# An antibody Fv against an IrrE-like domain, swap by swap

The starting design is an antibody Fv that sits across several strands and loops of its target, a bacterial IrrE N-terminal-like domain-containing protein.

Target sequence: MGVKSLSEIRNYLEKVAANHNIEIIWTNKLAPETPPGCSLHYRNIVMNLNWHHPAEISFQLAHEISHILNGDETDICFYHATFTGKHSVEYKANTGAVKLMVPFYCQGVPKETINVYDFMESYEVPSYLDNVVREEVHNYYISNGY

Starting design: VH: QVQLQESGPGLVKPSETLSLTCTVSGFSVSNGFWHWVRQAPGKGLEWLGVINGGGKTKYNTPFTSRLTISVDTSKNQFSLKLSSVTAADTAVYYCAREKSGYLDHWGQGTLVTVSS VL: EIVLTQSPDFQSVTPKEKVTITCRASQSVLVLVHWYQQKPDQSPKLLIKHGSELASGIPSRFSGSGSGTDFTLTINSLEAEDAATYYCQQSFSPPLTFGQGTKLEIK

Here is the predicted structure of the unmutated complex.
């Protein structure tokens, strides 16, 4: 577990969604392998509490929020953890998820103690995003006078 | 207590424009998503379209050329106009409020008959 | 557009029996199916939202289940006032669509 609990990250992301008029529907009625999804039209997100990688759920939520915030052209979006190209809607949603989560994760954490690997392992962030995470952590501490 | 009430003429001649208004009380039309749904006699429910408080609309595909939904925030109302009507447009017309994809409040419905 | 197919179209039922009505979607709608009751000469009334959540003021004899493409509305111990037409509706993908309806009558 990283320096923020799963419940702390989830509560933060729920507030981000609420501030943007996005509804999150948490359900335990989906199969463990069914990815979460969103509807841009209805501005809602369906999250799978039965997801077979529970630590990934927070990153999945940040990913779906990013779809809606980016205003992607599809009406329906599903979570994909795999690399799909730097110009893809899914890559932009994954990088947006990192940009949402990193500032919260770093808040109140000394620069010398922050660990990118611990962040990515704790929330099962896709490994291809390593440089994106490192850049966002760097940007956080520069912006906050470290 | 959110309440919705449809009003408008109950009889419309073929080829003319059907015009209905939904008056909303107990909630600001500016803050919601407002739907029109109709039901032909003995038939099921058919979604027509939606408008938000800012005036953005979505229409069901068969109606895109004939349907206009509008909102009047000063009167706390939203309205439907359906042009070039035929007997197939005879139905009970409902207005409804959406919450999270479901319609939690409905008007009582108003029958509109298209007949010469 | 997503087509919802209900079964059966019509059912004649004895009071106190358990009744099930099914709704099948042409593609997955996750859990975004809602159920409405419409009594004769009345407007529809929300019963179940998001597949299984009871709407406010709805008796506990009503329940909903399912996910993906297959959804079920259940009335445990039917009462005479439950004679009505029941509709499912999806809100996963525009346009918003309804099932064709299931009419319940009391024997």
């Amino acid at each position: 577990m990283g320096v923020k609990s799963l419940s702390e990250i989830r509560n933060y992301l729920e507030k981000v969604a609420a501030n943007h008029n996005i509804e999150i529907i948490w359900t335990n009625k989906l199969a463990p392998e069914t990815p979460p999804g969103c509807s841009l039209h209805y501005r809602n997100i369906v999250m799978n509490l039965n997801w077979h990688h529970p630590a990934e759920i927070s990153f999945q939520l940040a990913h779906e929020i990013s779809h809606i915030l980016n205003g992607d052209e599809t009406d329906i979006c599903f979570y994909h953890a795999t690399f799909t190209g730097k110009h893809s809607v899914e890559y932009k949603a994954n990088t947006g998820a990192v940009k949402l989560m990193v500032p919260f994760y770093c808040q109140g954490v000394p620069k010398e103690t922050i660990n990118v690997y611990d962040f990515m392992e704790s929330y099962e962030v896709p490994s291809y995003l390593d440089n994106v995470v490192r850049e966002e952590v760097h940007n956080y501490y520069i912006s906050n006078g470290y | 207590q959110v309440q919705l009430q449809e009003s408008g003429p109950g009889l419309v001649k073929p080829s003319e424009t059907l015009s209905l208004t939904c008056t909303v009380s107990g909630f600001s039309v500016s803050n919601g998503f407002w739907h029109w749904v109709r039901q032909a006699p003995g038939k099921g429910l058919e979604w027509l379209g939606v408008i938000n408080g800012g005036g953005k609309t979505k229409y069901n595909t068969p109606f895109t050329s004939r349907l206009t939904i509008s909102v009047d925030t000063s009167k706390n109302q939203f309205s439907l106009k359906l042009s070039s009507v035929t007997a197939a447009d005879t139905a009970v017309y409902y207005c409804a409020r959406e919450k999270s994809g479901y319609l939690d409040h409905w008007g009582q419905g108003t029958l509109v008959t298209v007949s010469s | 557009e997503i087509v919802l197919t209900q079964s059966p179209d019509f059912q004649s039922v004895t009071p106190k029996e358990k009744v099930t009505i099914t709704c099948r979607a042409s593609q997955s709608v996750l859990v975004l199916v809602h159920w409405y009751q419409q009594k004769p000469d009345q407007s529809p009334k929300l019963l179940i939202k998001h597949g299984s959540e009871l709407a406010s003021g709805i008796p506990s004899r009503f329940s909903g289940s399912g996910s993906g493409t297959d959804f079920t509305l259940t009335i445990n111990s039917l009462e005479a006032e439950d004679a009505a037409t029941y509709y499912c509706q999806q809100s996963f993908s525009p346009p918003l669509t309804f099932g064709q309806g299931t009419k319940l009558e009391i024997k």

Binder residues carry the prefix H: or L: for the heavy or light chain, and target residues have none. Numbering runs sequentially along each chain and follows no antibody scheme. All structures and changes in binding here are computed, not measured.

The light chain makes most of the contact. CDR-L1 and CDR-L2 cover a largely hydrophobic patch of Ile25, Thr27, Leu30, Val46 and Phe78, while CDR-L3 lies against His41, Tyr42, Asp75, Ile76 and Phe78. The heavy chain reaches Glu23, His41 and Tyr42. Each round changes the running best, which at first is this design.

## CDR-H3 and CDR-L1 along the strands

Round 1 tries H:Ser100Met, replacing a CDR-H3 serine that hydrogen-bonds to Glu23. With this swap, the binder is predicted to hold the target less firmly, so the serine stays. The variant cannot be placed on the target reliably. One possible cost is trading a small polar group for a long nonpolar one beside a carboxylate.

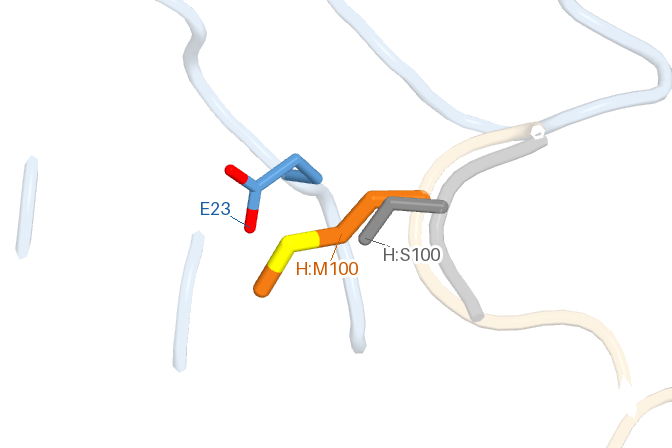
H:Ser100Met beside Glu23, with the old side chain in gray, the new one in orange and the target in blue. The close-ups each come from a single predicted structure, whose polar contacts are dashed; the text counts only contacts that most of the models share.

Round 2 makes L:Leu30Tyr in CDR-L1, where the leucine nestles against the target's Leu30, Val46 and Phe78. Predicted binding is worse than that of the running best, and the swap is dropped. No dependable structure emerges, but a rigid ring with a polar tip may fit this greasy patch less well than leucine does.

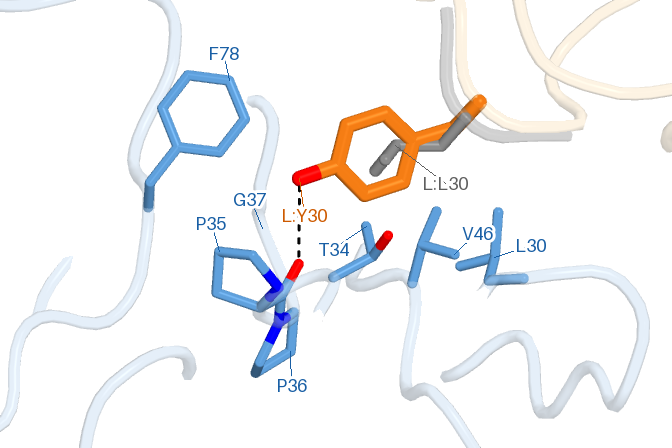
L:Leu30Tyr among target residues including Leu30, Pro35, Val46 and Phe78.

Round 3 tests H:Gly101Ile, at a glycine that only grazes Tyr42. The result is a loss in predicted affinity, and the starting design stands. The variant's placement is uncertain. A bulky, β-branched residue could crowd the interface or restrict the shape of the loop.

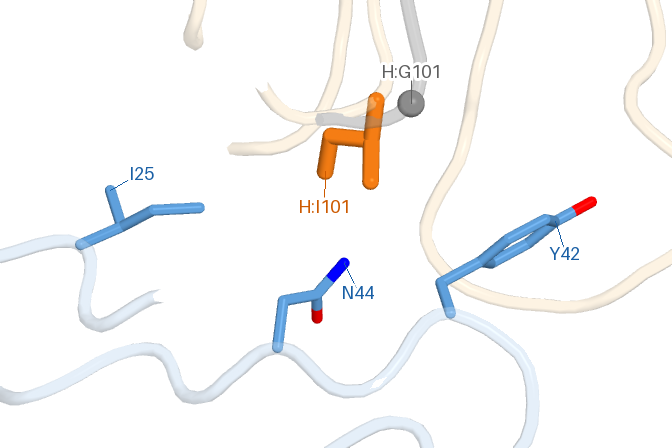
H:Gly101Ile with the target's Ile25, Tyr42 and Asn44.

## Around Ile76, Arg43 and Asn44

Round 4 brings L:Phe92Val to CDR-L3, where the phenylalanine rests on Ile76 and Phe78. With valine, the binder is expected to hold the target about as firmly, and the running best keeps its phenylalanine.

Valine retains Ile76, gives up Phe78 and makes a backbone hydrogen bond to Ser39. Elsewhere, L:Val31 meets Val46, and H:Ser100 settles against Glu23 and gains a backbone hydrogen bond to Asn44. These additions may offset the missing ring.

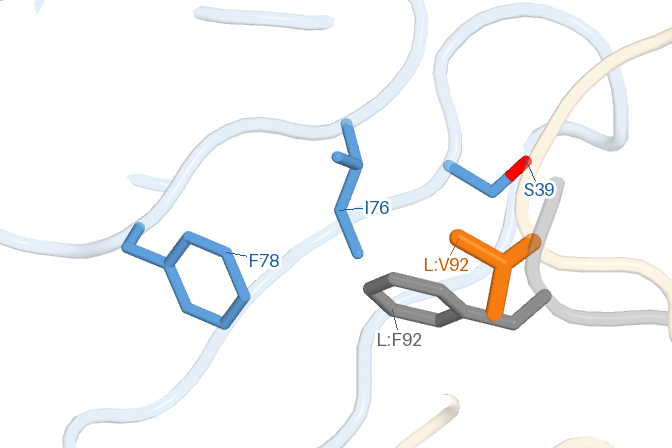
L:Phe92Val with the target's Ser39, Ile76 and Phe78.

Round 5 tries H:Phe33Tyr in CDR-H1, at a residue with no lasting target contact. Predicted binding is better than that of the running best, so the tyrosine is carried forward.

The new side chain lies against Arg43, and H:Ser100 picks up the backbone hydrogen bond to Asn44. Tyrosine keeps the ring and adds a polar tip, which plausibly suits a charged neighbour. The Asn44 bond also appears in round 4 without a net gain, so it is unlikely to be the whole explanation.

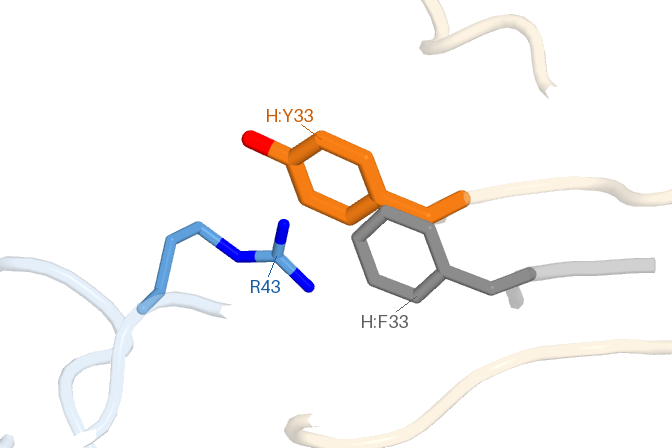
H:Phe33Tyr next to the target's Arg43.

Round 6 applies H:Ser100Met to this new background. The serine now leans on Glu23, hydrogen-bonds to it and has the backbone bond to Asn44. The variant shows a loss in predicted affinity and is set aside. Again its position on the target is unresolved. With the rest of the loop as it is, serine's polar contacts seem to be worth more than methionine's bulk.

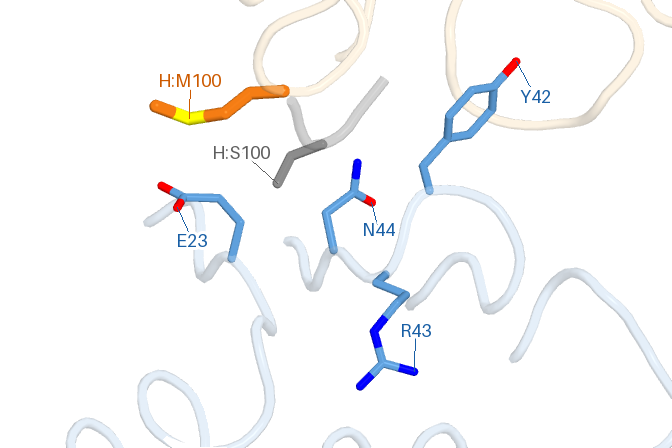
H:Ser100Met with the target's Glu23, Tyr42, Arg43 and Asn44.

## The Val46 patch and the Tyr42 loop

Round 7 combines H:Tyr33Phe + L:Leu30Met + L:Leu32Asp. Beforehand, H:Tyr33 touches Arg43, L:Leu30 touches the target's Leu30, Val46 and Phe78, and L:Leu32 sits on Val46. With these swaps, the binder is predicted to hold the target far less firmly, and none is kept.

There is no trustworthy pose to inspect, and the blame cannot be divided. The combination undoes round 5 and also puts a charge beside Val46, where aspartate would probably shed water with little in return.

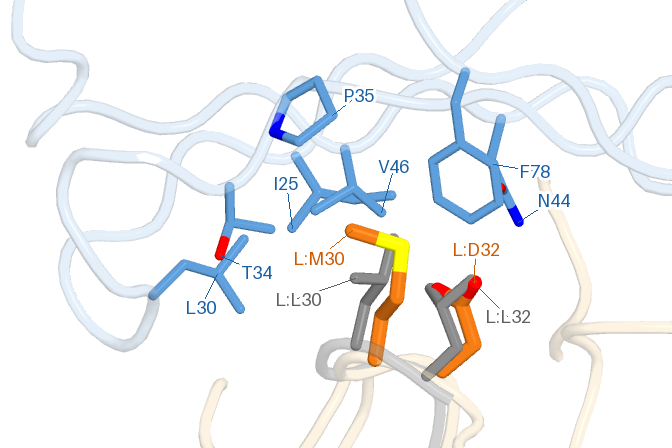
L:Leu30Met + L:Leu32Asp with target residues including Ile25, Leu30, Val46 and Phe78.

Round 8 makes L:Pro94Ser in CDR-L3, where the proline lies against His41, Tyr42 and Asp75. Predicted binding is far better than that of the running best, and this variant takes over.

Serine stays in contact with His41 and Tyr42 and forms a backbone hydrogen bond to Asp75. Nearby, L:Ser91 and L:Phe92 gain backbone hydrogen bonds to Ser39, and L:Leu32 reaches Asn44. Proline has no amide hydrogen and constrains the main chain, so replacing it probably lets the loop settle into better hydrogen-bonding geometry.

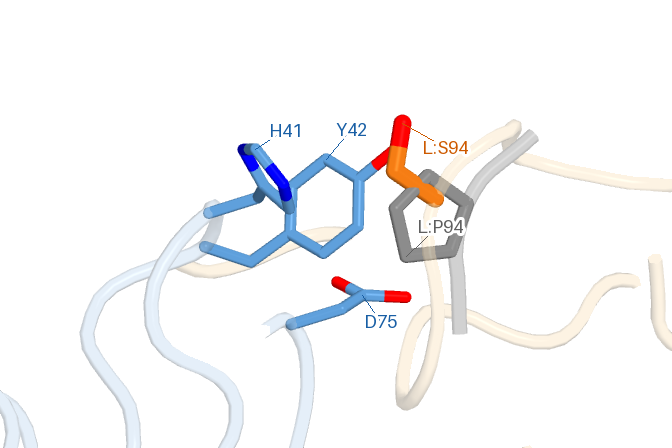
L:Pro94Ser with the target's His41, Tyr42 and Asp75.

## CDR-H3 between Glu23 and Tyr42

Round 9 combines H:Glu98Met + H:Ser100Met + H:Gly101Ala. The glutamate and glycine only brush Tyr42, while the serine engages Glu23 and Asn44. The variant brings a gain in predicted affinity, and all three swaps join the running best.

H:Met98 presses on Tyr42. H:Met100 lies along Glu23 and Ile25, with a backbone hydrogen bond to Glu23, and H:Ala101 skims Glu23, Ile25 and Asn44. Among unchanged residues, H:Lys99 forms a salt bridge with Glu23, H:Tyr33 reaches Tyr42, and L:Val31 gains contact with the target's Leu30. In exchange, packing is lost between L:Val31 and Val46, L:Leu32 and Asn44, and L:Ser67 and Lys29.

Alone, H:Ser100Met is unfavorable in rounds 1 and 6. Its new neighbours may reposition the loop so that methionine fits, although this round credits no single swap.

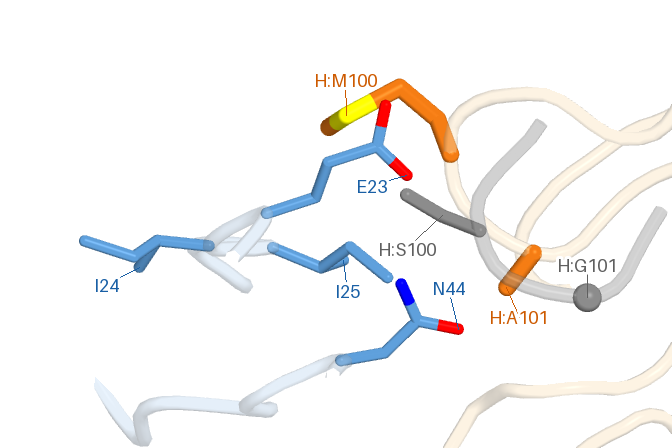
H:Ser100Met + H:Gly101Ala near Glu23, Ile24, Ile25 and Asn44, with the old binder laid onto the new pose.

Round 10 tests H:Tyr102Ala, at a tyrosine with no persistent target contact. With alanine, the binder is expected to hold the target about as firmly, and the running best is unchanged. Alanine also stays clear of the target, which suggests that this ring contributes little to the interface.

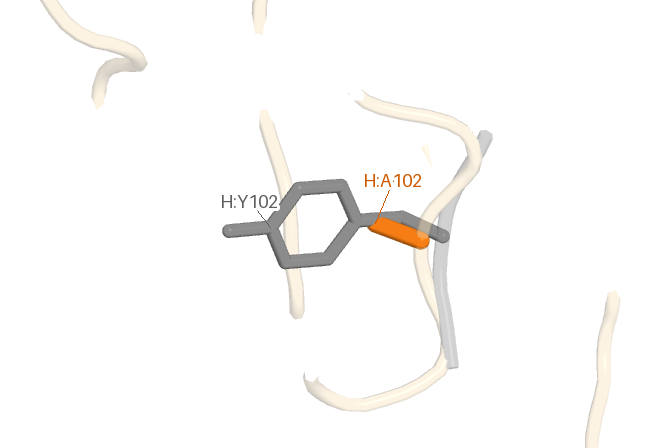
H:Tyr102Ala, with no target residue close enough to draw.

## The light-chain loops from Lys29 to Asp75

Round 11 combines L:Leu32Lys + L:Ser52Ile + L:Pro95Met. The leucine sits on Val46, while the serine has only a glancing contact with Lys29 and the proline with Tyr42. Predicted binding is far worse than that of the running best, so the set is dropped.

L:Lys32 lies across Ile25 and Val46 and hydrogen-bonds to Asn44, L:Ile52 meets Lys29, and L:Met95 finds no steady partner. The heavy chain's contacts change too. H:Tyr33 hydrogen-bonds to the backbone of His41, H:His35 meets Tyr42, and H:Lys56 replaces H:Lys58 against His41. However, H:Lys99 loses its salt bridge to Glu23, and H:Met100 leaves Ile25. Those losses, along with a charge on a hydrophobic patch, may outweigh the new contacts.

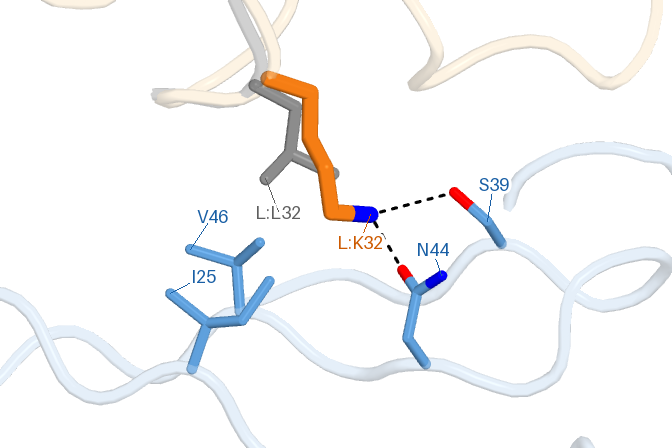
L:Leu32Lys with the target's Ile25, Ser39, Asn44 and Val46.

Round 12 tries L:Ser93His, at a serine that now hydrogen-bonds to Asp75. Predicted affinity is roughly level, and the serine stays. Histidine rests on Ile76 instead, while L:Phe92 gains packing against Gly37 and Ser39. This looks like an even trade of a polar bond for surface contact.

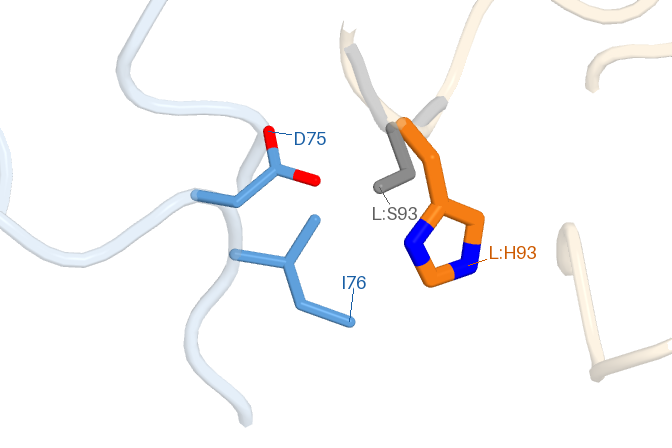
L:Ser93His with the target's Asp75 and Ile76.

## Both chains against the strands

Round 13 combines H:Met100Leu + L:Ser52Asp + L:Phe92Val. The methionine engages Glu23 and Ile25, and the serine just reaches Lys29. The phenylalanine contacts Cys38, Ile76 and Phe78, with a backbone hydrogen bond to Ser39. With these swaps, the binder is predicted to hold the target far less firmly, and the running best stands.

No reliable placement is found, so contacts cannot explain the drop. L:Phe92Val is neutral in round 4, which casts some suspicion on its companions, but the interface has changed since then.

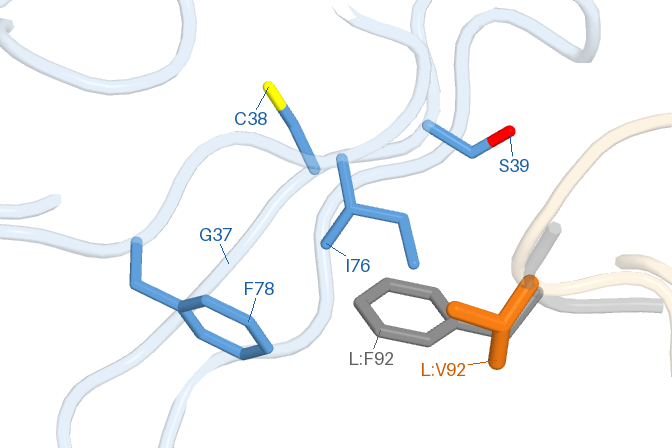
L:Phe92Val with the target's Gly37, Cys38, Ser39, Ile76 and Phe78.

Round 14 makes H:His35Met + H:Lys58Arg + L:Leu32Trp. The histidine lightly touches Tyr42, the lysine rests on His41, and the leucine sits on Val46. Predicted binding is far worse than that of the running best, and nothing is carried forward. The modelled complex is too uncertain to read. Tryptophan may be too large for the space over Val46, though either heavy-chain swap could contribute.

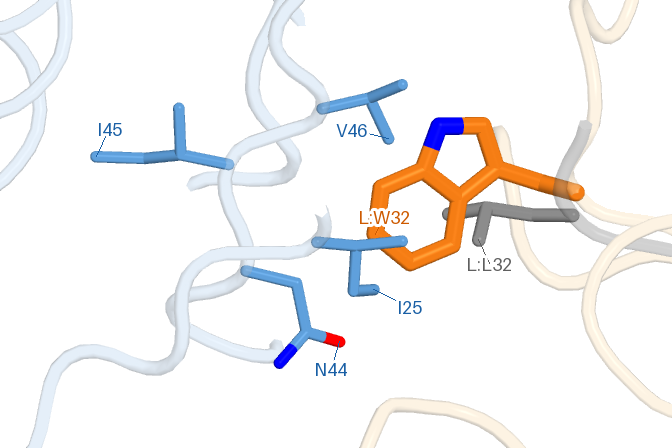
L:Leu32Trp near Ile25, Asn44, Ile45 and Val46, with the variant laid onto the earlier design's pose.

Round 15 tests H:Met100Gly, where the methionine lies along Glu23 and Ile25 and has a backbone hydrogen bond to Glu23. The variant shows a large loss in predicted affinity, so methionine stays.

Glycine only grazes Glu23 and Asn44. L:Leu30 gains contact with Gly37, but the H:Lys99 salt bridge disappears and H:Tyr33 leaves Tyr42. In this version of the loop, methionine appears both to supply packing and to hold other residues in place.

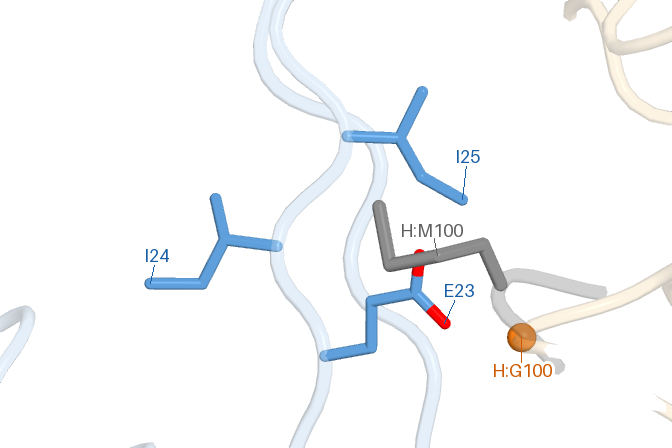
H:Met100Gly with the target's Glu23, Ile24 and Ile25.

## The whole interface

The best design overall comes from round 9 and is predicted to bind far better than the start. It carries H:Phe33Tyr + H:Glu98Met + H:Ser100Met + H:Gly101Ala + L:Pro94Ser, and its interface is modelled with confidence.

Final design: VH: QVQLQESGPGLVKPSETLSLTCTVSGFSVSNGYWHWVRQAPGKGLEWLGVINGGGKTKYNTPFTSRLTISVDTSKNQFSLKLSSVTAADTAVYYCARMKMAYLDHWGQGTLVTVSS VL: EIVLTQSPDFQSVTPKEKVTITCRASQSVLVLVHWYQQKPDQSPKLLIKHGSELASGIPSRFSGSGSGTDFTLTINSLEAEDAATYYCQQSFSSPLTFGQGTKLEIK

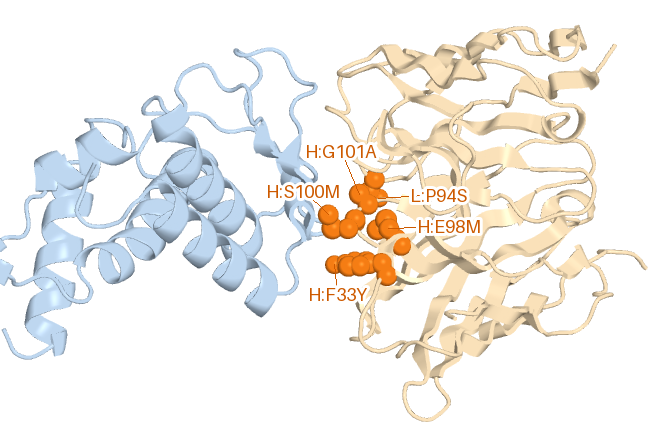
The final complex, with the target in pale blue, the binder in pale orange and the side chains that differ from the start as orange spheres.

Around Tyr42, the predictions favor a mix of packing and hydrogen bonds. H:Tyr33, H:Met98 and L:Leu96 gather against that residue, with H:Lys58 next door on His41. The clearest single preference is for L:Ser94 over proline, giving a CDR-L3 that hydrogen-bonds to Ser39, Tyr42 and Asp75.

At Glu23 and Ile25, they favor the positive charge of H:Lys99 beside the long, flexible, nonpolar H:Met100. That methionine is favored only in the loop that also carries H:Met98 and H:Ala101, so the three are best treated as a unit. Over Val46 and Phe78, they favor keeping the medium-sized aliphatic L:Leu30 and L:Leu32. There is more latitude at H:Tyr102 and L:Ser93, and at L:Phe92 at least in the starting background.

The predictions argue against tyrosine in place of L:Leu30, isoleucine at H:101 and glycine in place of H:Met100. Charged or very bulky replacements for L:Leu32 also look risky, although each appears only alongside other swaps.